Substitutions in a nanobody modelled against a recombinase catalytic domain

The starting design is a nanobody that sits on a resolvase/invertase-type recombinase catalytic domain-containing protein from Pseudonocardiaceae. Its CDR2 and framework cover one target loop, CDR1 and CDR2 meet a second, and CDR3 reaches across neighbouring strands and helices.

Target: MSNLKPLAYGYLRLSPEIDDGTVRVIELKVKQHAEALGYEFATYFYEDGSGCFSAWNELLTEVQRADAHHVIVPSLDHLTSHPILRLSLLQRAQEAKVEVHELSDE

Starting design: QVQLQESGGGLVQAGGSLRLSCAASGTIFNIFNMGWYRQAPGKEREFVATIFRTGSIKYADSVKGRFTISRDNAKNTVYLQMNSLKPEDTAVYYCAVRVGYEGYKRYWGQGTQVTVSS

All structures are models, and every effect on binding is computed from the predicted interface rather than measured. Numbering is sequential along each chain and follows no antibody scheme. Substitutions are always in the nanobody, and each variant is built on and compared with the best design so far.

Lys105Glu reverses the charge of a CDR3 residue with no persistent target contact. Computed binding goes down, and the nanobody cannot be placed reliably. No lost contact explains this, though added negative charge may suit this acidic surface poorly.

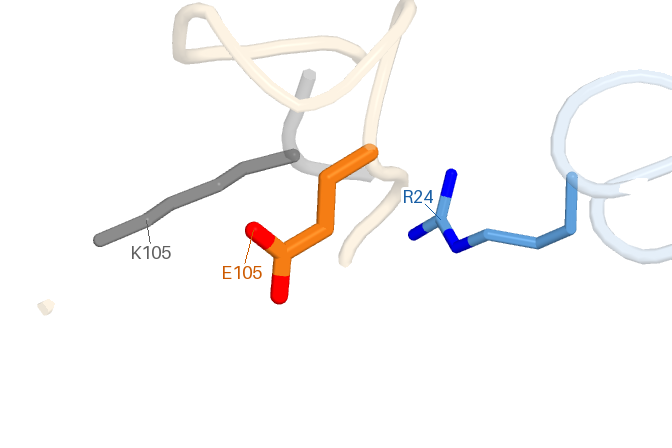
Lys105Glu is overlaid on the earlier pose near target Arg24, with the old side chain gray, the new one orange and the target blue. Dashes in these pictures mark polar contacts in a single prediction; the discussion ignores those that don't recur across predictions.

Thr50Lys and Tyr104Val come together. Thr50, in CDR2, rests on target Pro16, while Tyr104, in CDR3, lies against target Leu14, Asp20, Val23 and Tyr46 and hydrogen-bonds to Asp20. The pair is predicted to destabilize the complex, leaving its arrangement uncertain. A charge beside the nonpolar proline or the loss of the large ring could be responsible.

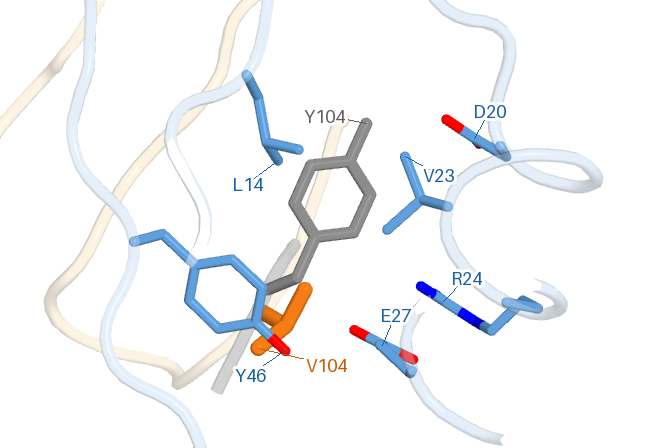
Tyr104Val is overlaid on the earlier pose among target Leu14, Asp20, Val23 and Tyr46.

Phe52Tyr adds a hydroxyl to the CDR2 ring that touches target Pro16, Asp48 and Gly49. Computed binding falls, and no dependable binding mode emerges. The contacts do not show why so small a change matters here.

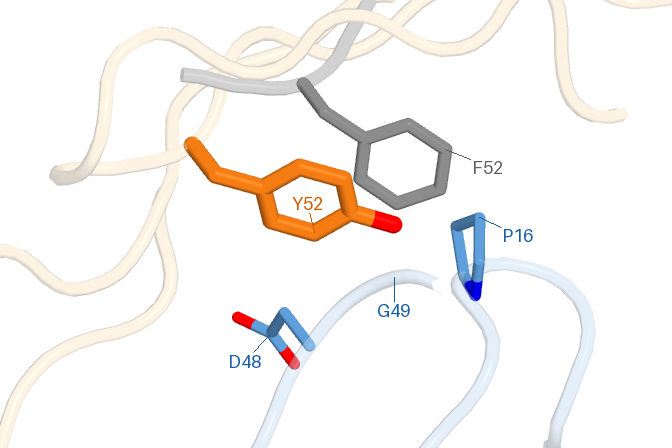
Phe52Tyr is shown with target Pro16, Asp48 and Gly49.

Arg106Asp replaces a CDR3 arginine that forms a salt bridge with target Asp20 and a hydrogen bond to the Ile18 backbone. This is predicted to destabilize the complex, and the model finds no clear placement. The new carboxylate probably repels Asp20.

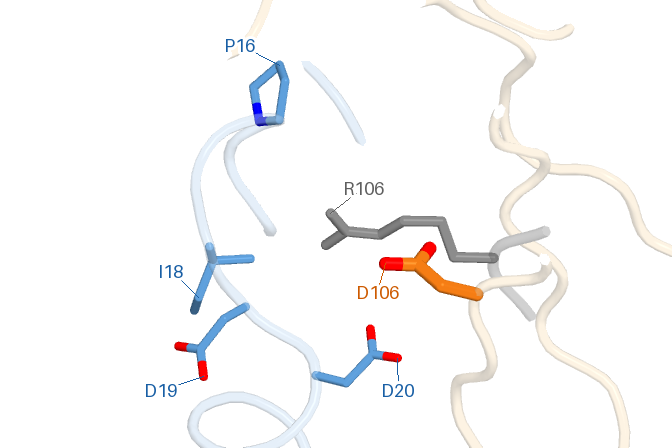
Arg106Asp is shown with target Ile18, Asp19 and Asp20.

Arg106Ser puts a small, neutral residue in place of the same arginine. Computed binding is about unchanged, and the starting design is retained. The nanobody shifts, and Ser106 hydrogen-bonds to target Asp20 through both side chain and backbone. Binder Phe32 gains contact with target Tyr46, Asn33 and Arg98 release target Asp48, and Arg98 bonds to the Pro16 and Ile18 backbone instead. These new contacts may offset the lost ones.

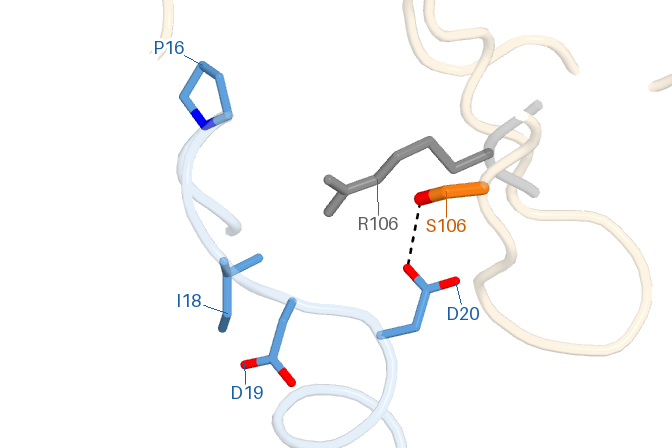
Arg106Ser is shown with target Pro16, Ile18 and Asp20.

Phe52Trp enlarges the ring lying on target Pro16, Asp48 and Gly49. Computed binding goes down, without a well-defined complex. The indole may be too bulky for the space between the two target loops.

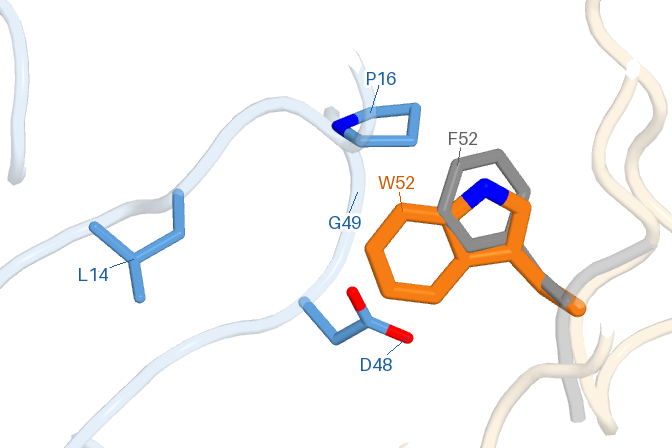
Phe52Trp is overlaid on the earlier pose beside target Pro16, Asp48 and Gly49.

Gly103Arg adds a long, charged side chain where CDR3 only grazes target Tyr44 and Tyr46. The substitution is predicted to destabilize the complex, and the docking becomes uncertain. The loop may need glycine's flexibility or small size.

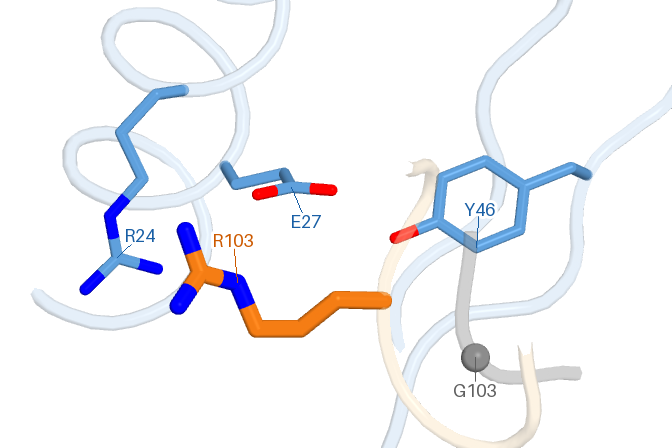
Gly103Arg is shown with target Arg24, Glu27 and Tyr46.

Arg98Tyr, Tyr101Pro and Tyr104Ser alter CDR3 together. Arg98 touches target Leu14 and pairs with Asp48. Tyr101 makes a backbone-to-backbone hydrogen bond with target Tyr46 and contacts Ser54, Ala55 and Glu58, while Tyr104 covers the Leu14, Val23 and Tyr46 patch. Computed binding drops, with no trustworthy placement. Proline cannot donate a backbone hydrogen bond and serine cannot cover that patch, but the effects are not separable.

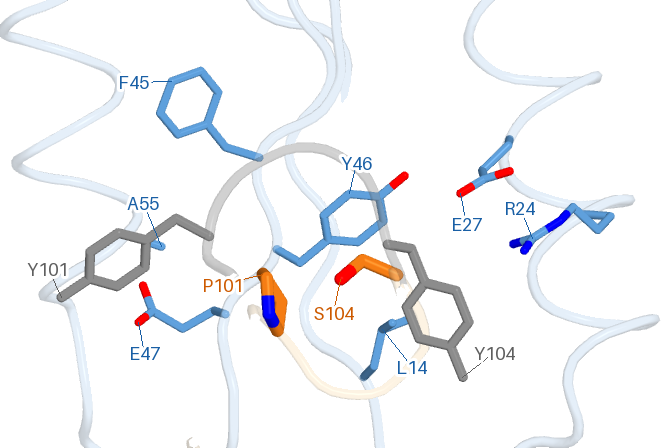
Tyr104Ser and Tyr101Pro are overlaid on the earlier pose near target Leu14, Tyr46 and Ala55.

Asn33Asp and Thr50Ile change a CDR1 residue hydrogen-bonded to target Asp48 and the threonine on target Pro16. The pair is predicted to stabilize the complex, and the variant becomes the best design so far. Ile50 stays on Pro16, whereas Asp33 has no lasting contact. Binder Phe32 gains target Tyr46, Phe52 gains Ser50, and Arg98 bonds to the Ser15 backbone while losing its packing and salt bridge with Asp48. Binder Lys58 comes off Pro16. A more hydrophobic partner for the proline is a plausible benefit, although neither substitution is tested alone.

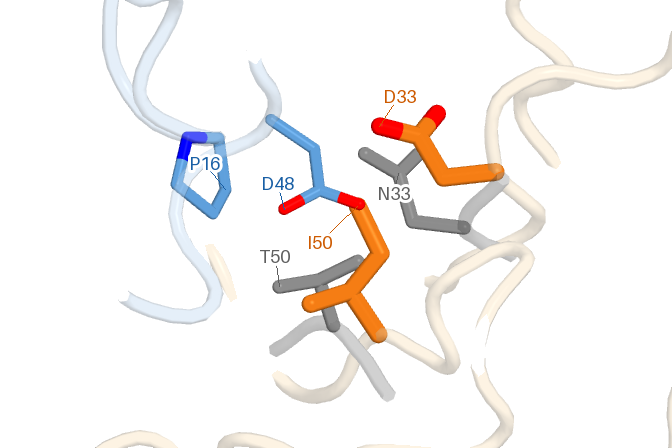
Thr50Ile and Asn33Asp are shown with target Pro16 and Asp48.

Phe32Leu, Phe52Asn and Tyr104Trp exchange three aromatic residues. Phe32 lies along target Tyr46, Glu47 and Asp48, Phe52 spans Pro16 and Asp48 to Ser50, and Tyr104 covers its nonpolar patch while bonding to Asp20. Computed binding goes down sharply, and no reliable complex forms in the model. Losing two rings and enlarging another probably spoils the fit, though no single substitution can be blamed.

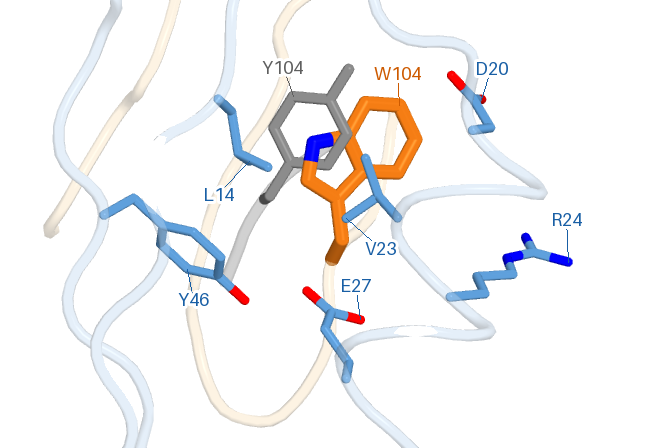
Tyr104Trp is shown with target Leu14, Asp20, Val23 and Tyr46.

Ile50Asp replaces the side chain resting on target Pro16. It is predicted to destabilize the complex greatly, and the nanobody's position is unresolved. Burying a carboxylate against proline is likely costly, consistent with this site tolerating threonine and isoleucine.

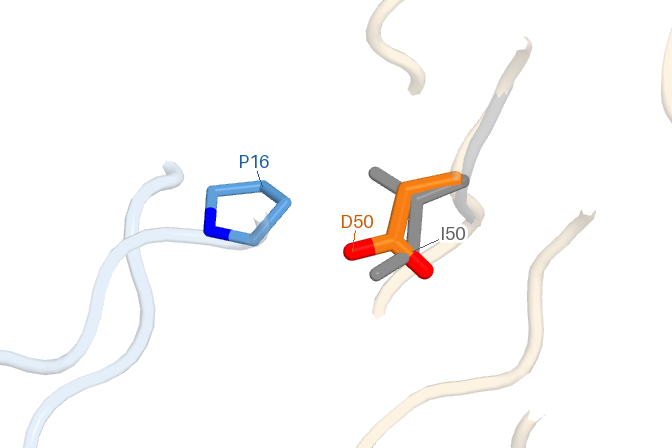
Ile50Asp is overlaid on the earlier pose at target Pro16.

Phe52Asp and Glu102Thr change the ring between the target loops and a CDR3 residue that only brushes target Thr43, Tyr44 and Tyr46. Computed binding falls steeply, with no convincing placement. Asp52 is the likelier cause, since it removes the ring and brings negative charge near target Asp48, but it is not isolated.

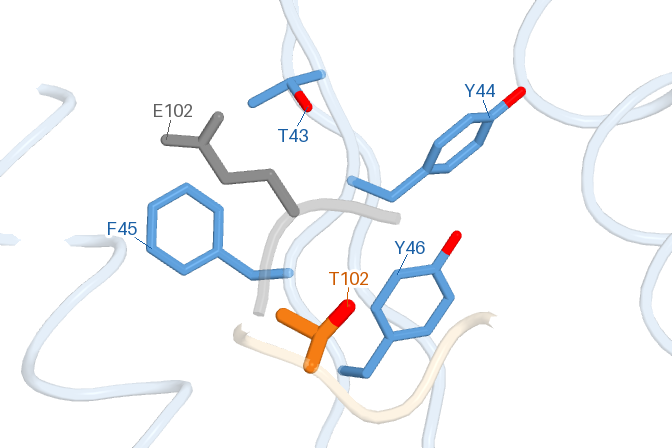
Glu102Thr is overlaid on the earlier pose beside target Thr43, Tyr44 and Tyr46.

Gly100Met adds a side chain at a CDR3 position with no consistent target contact. Computed binding goes up, and Met100 is carried forward with Asp33 and Ile50. The methionine lies against target Tyr46 and Asp48, where its flexible, nonpolar chain probably fills unused space.

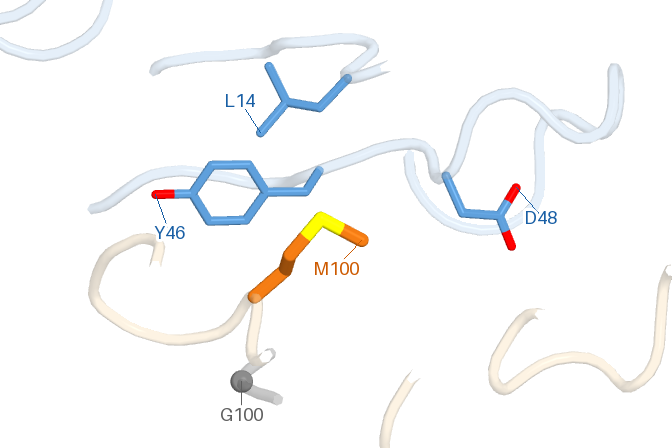
Gly100Met is shown with target Leu14, Tyr46 and Asp48.

Arg106Phe removes an arginine that now bonds to the target backbone at Pro16 and Ile18 as well as pairing with Asp20. The predicted destabilization is large. Phe106 contacts target Asp19, Asp20 and Val23, and binder Tyr104 loses its Asp20 hydrogen bond while gaining a backbone one to Arg24. A nonpolar ring apparently leaves Asp20 short of polar partners.

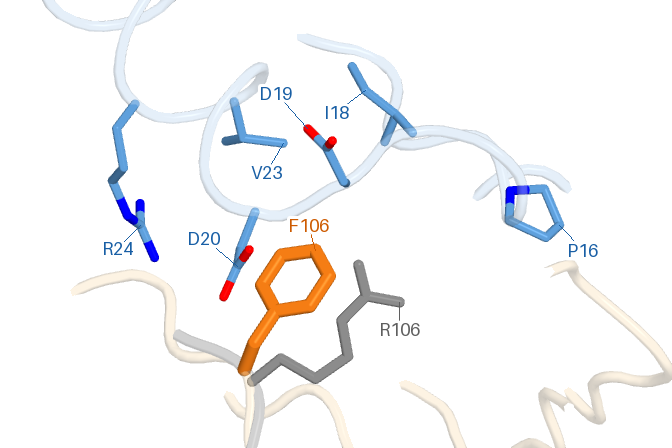
Arg106Phe is shown with target Ile18, Asp19, Asp20 and Val23.

Phe52Tyr, Arg53Ser and Lys105Glu are combined. Phe52 bridges the two target loops, Arg53 in CDR2 hydrogen-bonds to the target Tyr46 backbone, and Lys105 has no regular partner. Computed binding goes down markedly. The nanobody shifts, Tyr52 keeps target Asp48 to Ser50 but leaves Pro16, Ser53 holds no contact, and Glu105 only skims target Arg24. Binder Arg98 also loses a bond to the Leu14 backbone. Removing two positive charges and adding a negative one may contribute, given the acidic site.

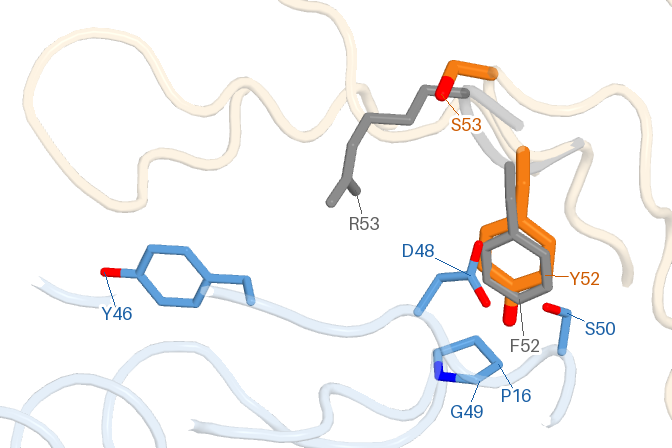
Phe52Tyr and Arg53Ser are shown with target Pro16, Tyr46, Asp48 and Ser50.

Arg106His again replaces the arginine that holds target Asp20 and the loop backbone. It is predicted to destabilize the complex, though less than phenylalanine does. His106 still touches and hydrogen-bonds to Asp20 but makes neither the salt bridge nor the bonds to Pro16 and Ile18. Unlike the serine variant, it shows no compensating contacts, which may explain the decline.

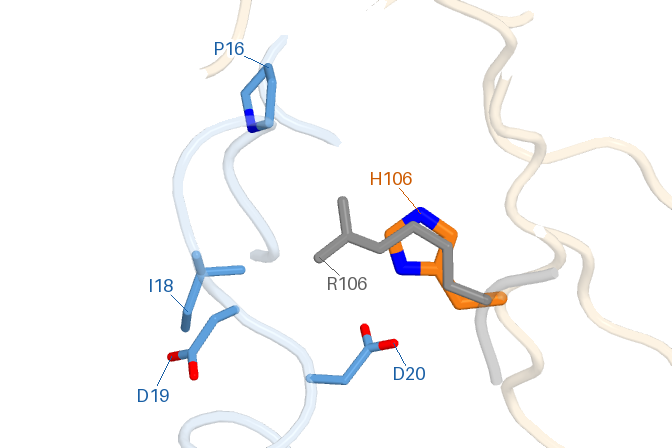
Arg106His is shown with target Pro16, Ile18 and Asp20.

Asp33His and Tyr104Phe alter an aspartate close to the like-charged target Asp48 and the tyrosine on the nonpolar patch, which bonds to Asp20 and, through its backbone, Glu27. Computed binding drops heavily, and the binding mode is indeterminate. Phenylalanine lacks the hydroxyl that can bond to Asp20, a plausible cause, but His33 may also contribute.

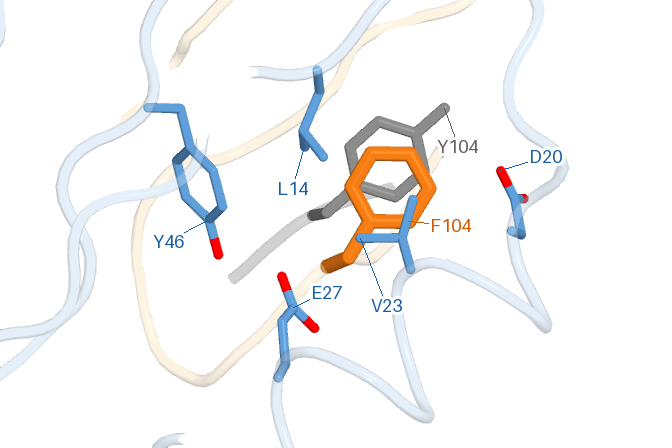
Tyr104Phe is shown with target Leu14, Asp20, Val23 and Tyr46.

Phe52Tyr, Arg98Ile and Val99Arg come together. Phe52 touches target Pro16 and Asp48 to Ser50, Arg98 bonds to the target backbone at Leu14, Ser15 and Asp48, and Val99 makes no sustained contact. The set is predicted to stabilize the complex and is kept. Tyr52 lies on target Asp48, Gly49 and Ser50, and binder Asp33 now touches Asp48, but neither Ile98 nor Arg99 engages the target steadily. The contacts do not explain the gain, and the earlier declines with Tyr52 suggest that its effect depends on context.

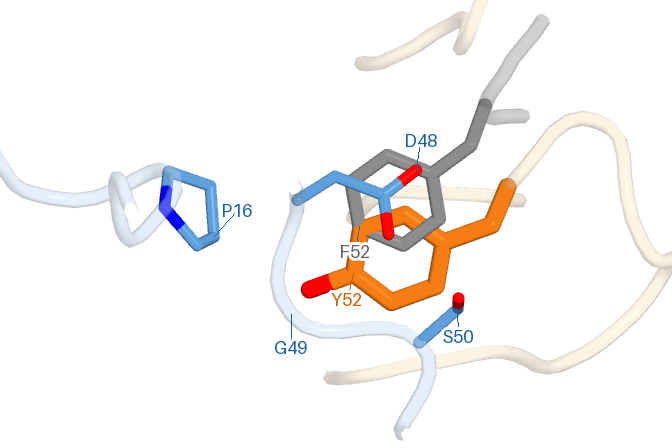
Phe52Tyr is shown with target Pro16, Asp48, Gly49 and Ser50.

This variant is the best overall, carrying Asn33Asp, Thr50Ile, Phe52Tyr, Arg98Ile, Val99Arg and Gly100Met. Its computed binding is far above that of the starting design, and its interface is modelled with confidence.

Final design: QVQLQESGGGLVQAGGSLRLSCAASGTIFNIFDMGWYRQAPGKEREFVAIIYRTGSIKYADSVKGRFTISRDNAKNTVYLQMNSLKPEDTAVYYCAVIRMYEGYKRYWGQGTQVTVSS

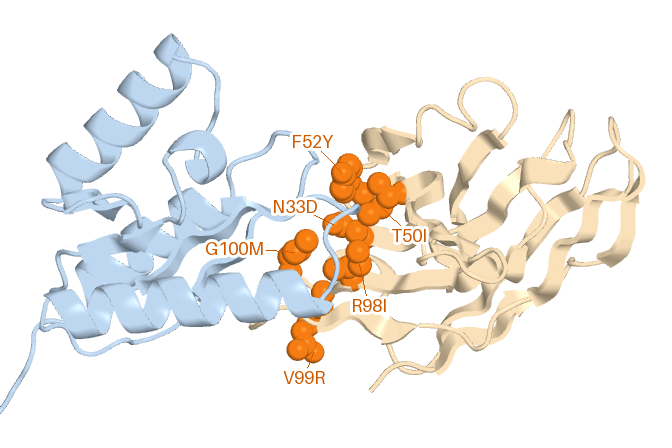
The final complex shows the target in pale blue and the nanobody in pale orange, with side chains that differ from the start as orange spheres.

For this target, the predictions favor uncharged cover for Pro16, supplied by binder Ile50 and framework Tyr37 and Phe47, with Lys58 pairing with target Glu17. They favor a single aromatic ring at binder position 52 against target Asp48 to Ser50, with tyrosine accepted only alongside Ile98 and Arg99, and methionine at 100 against target Tyr46 and Asp48. Binder Tyr104 suits the Leu14, Val23 and Tyr46 patch while bonding to Asp20, and every variant replacing it declines, though always with other substitutions present. At 106, arginine serves both target Asp20 and the loop backbone, and only serine matches it, in the starting design.

The predictions disfavor acidic residues at binder positions 50, 105 and 106, and probably 52, as well as tryptophan at 52, arginine at 103, and phenylalanine or histidine at 106. Negative charge is not excluded everywhere, since Asp33 remains beside target Asp48 in the final design.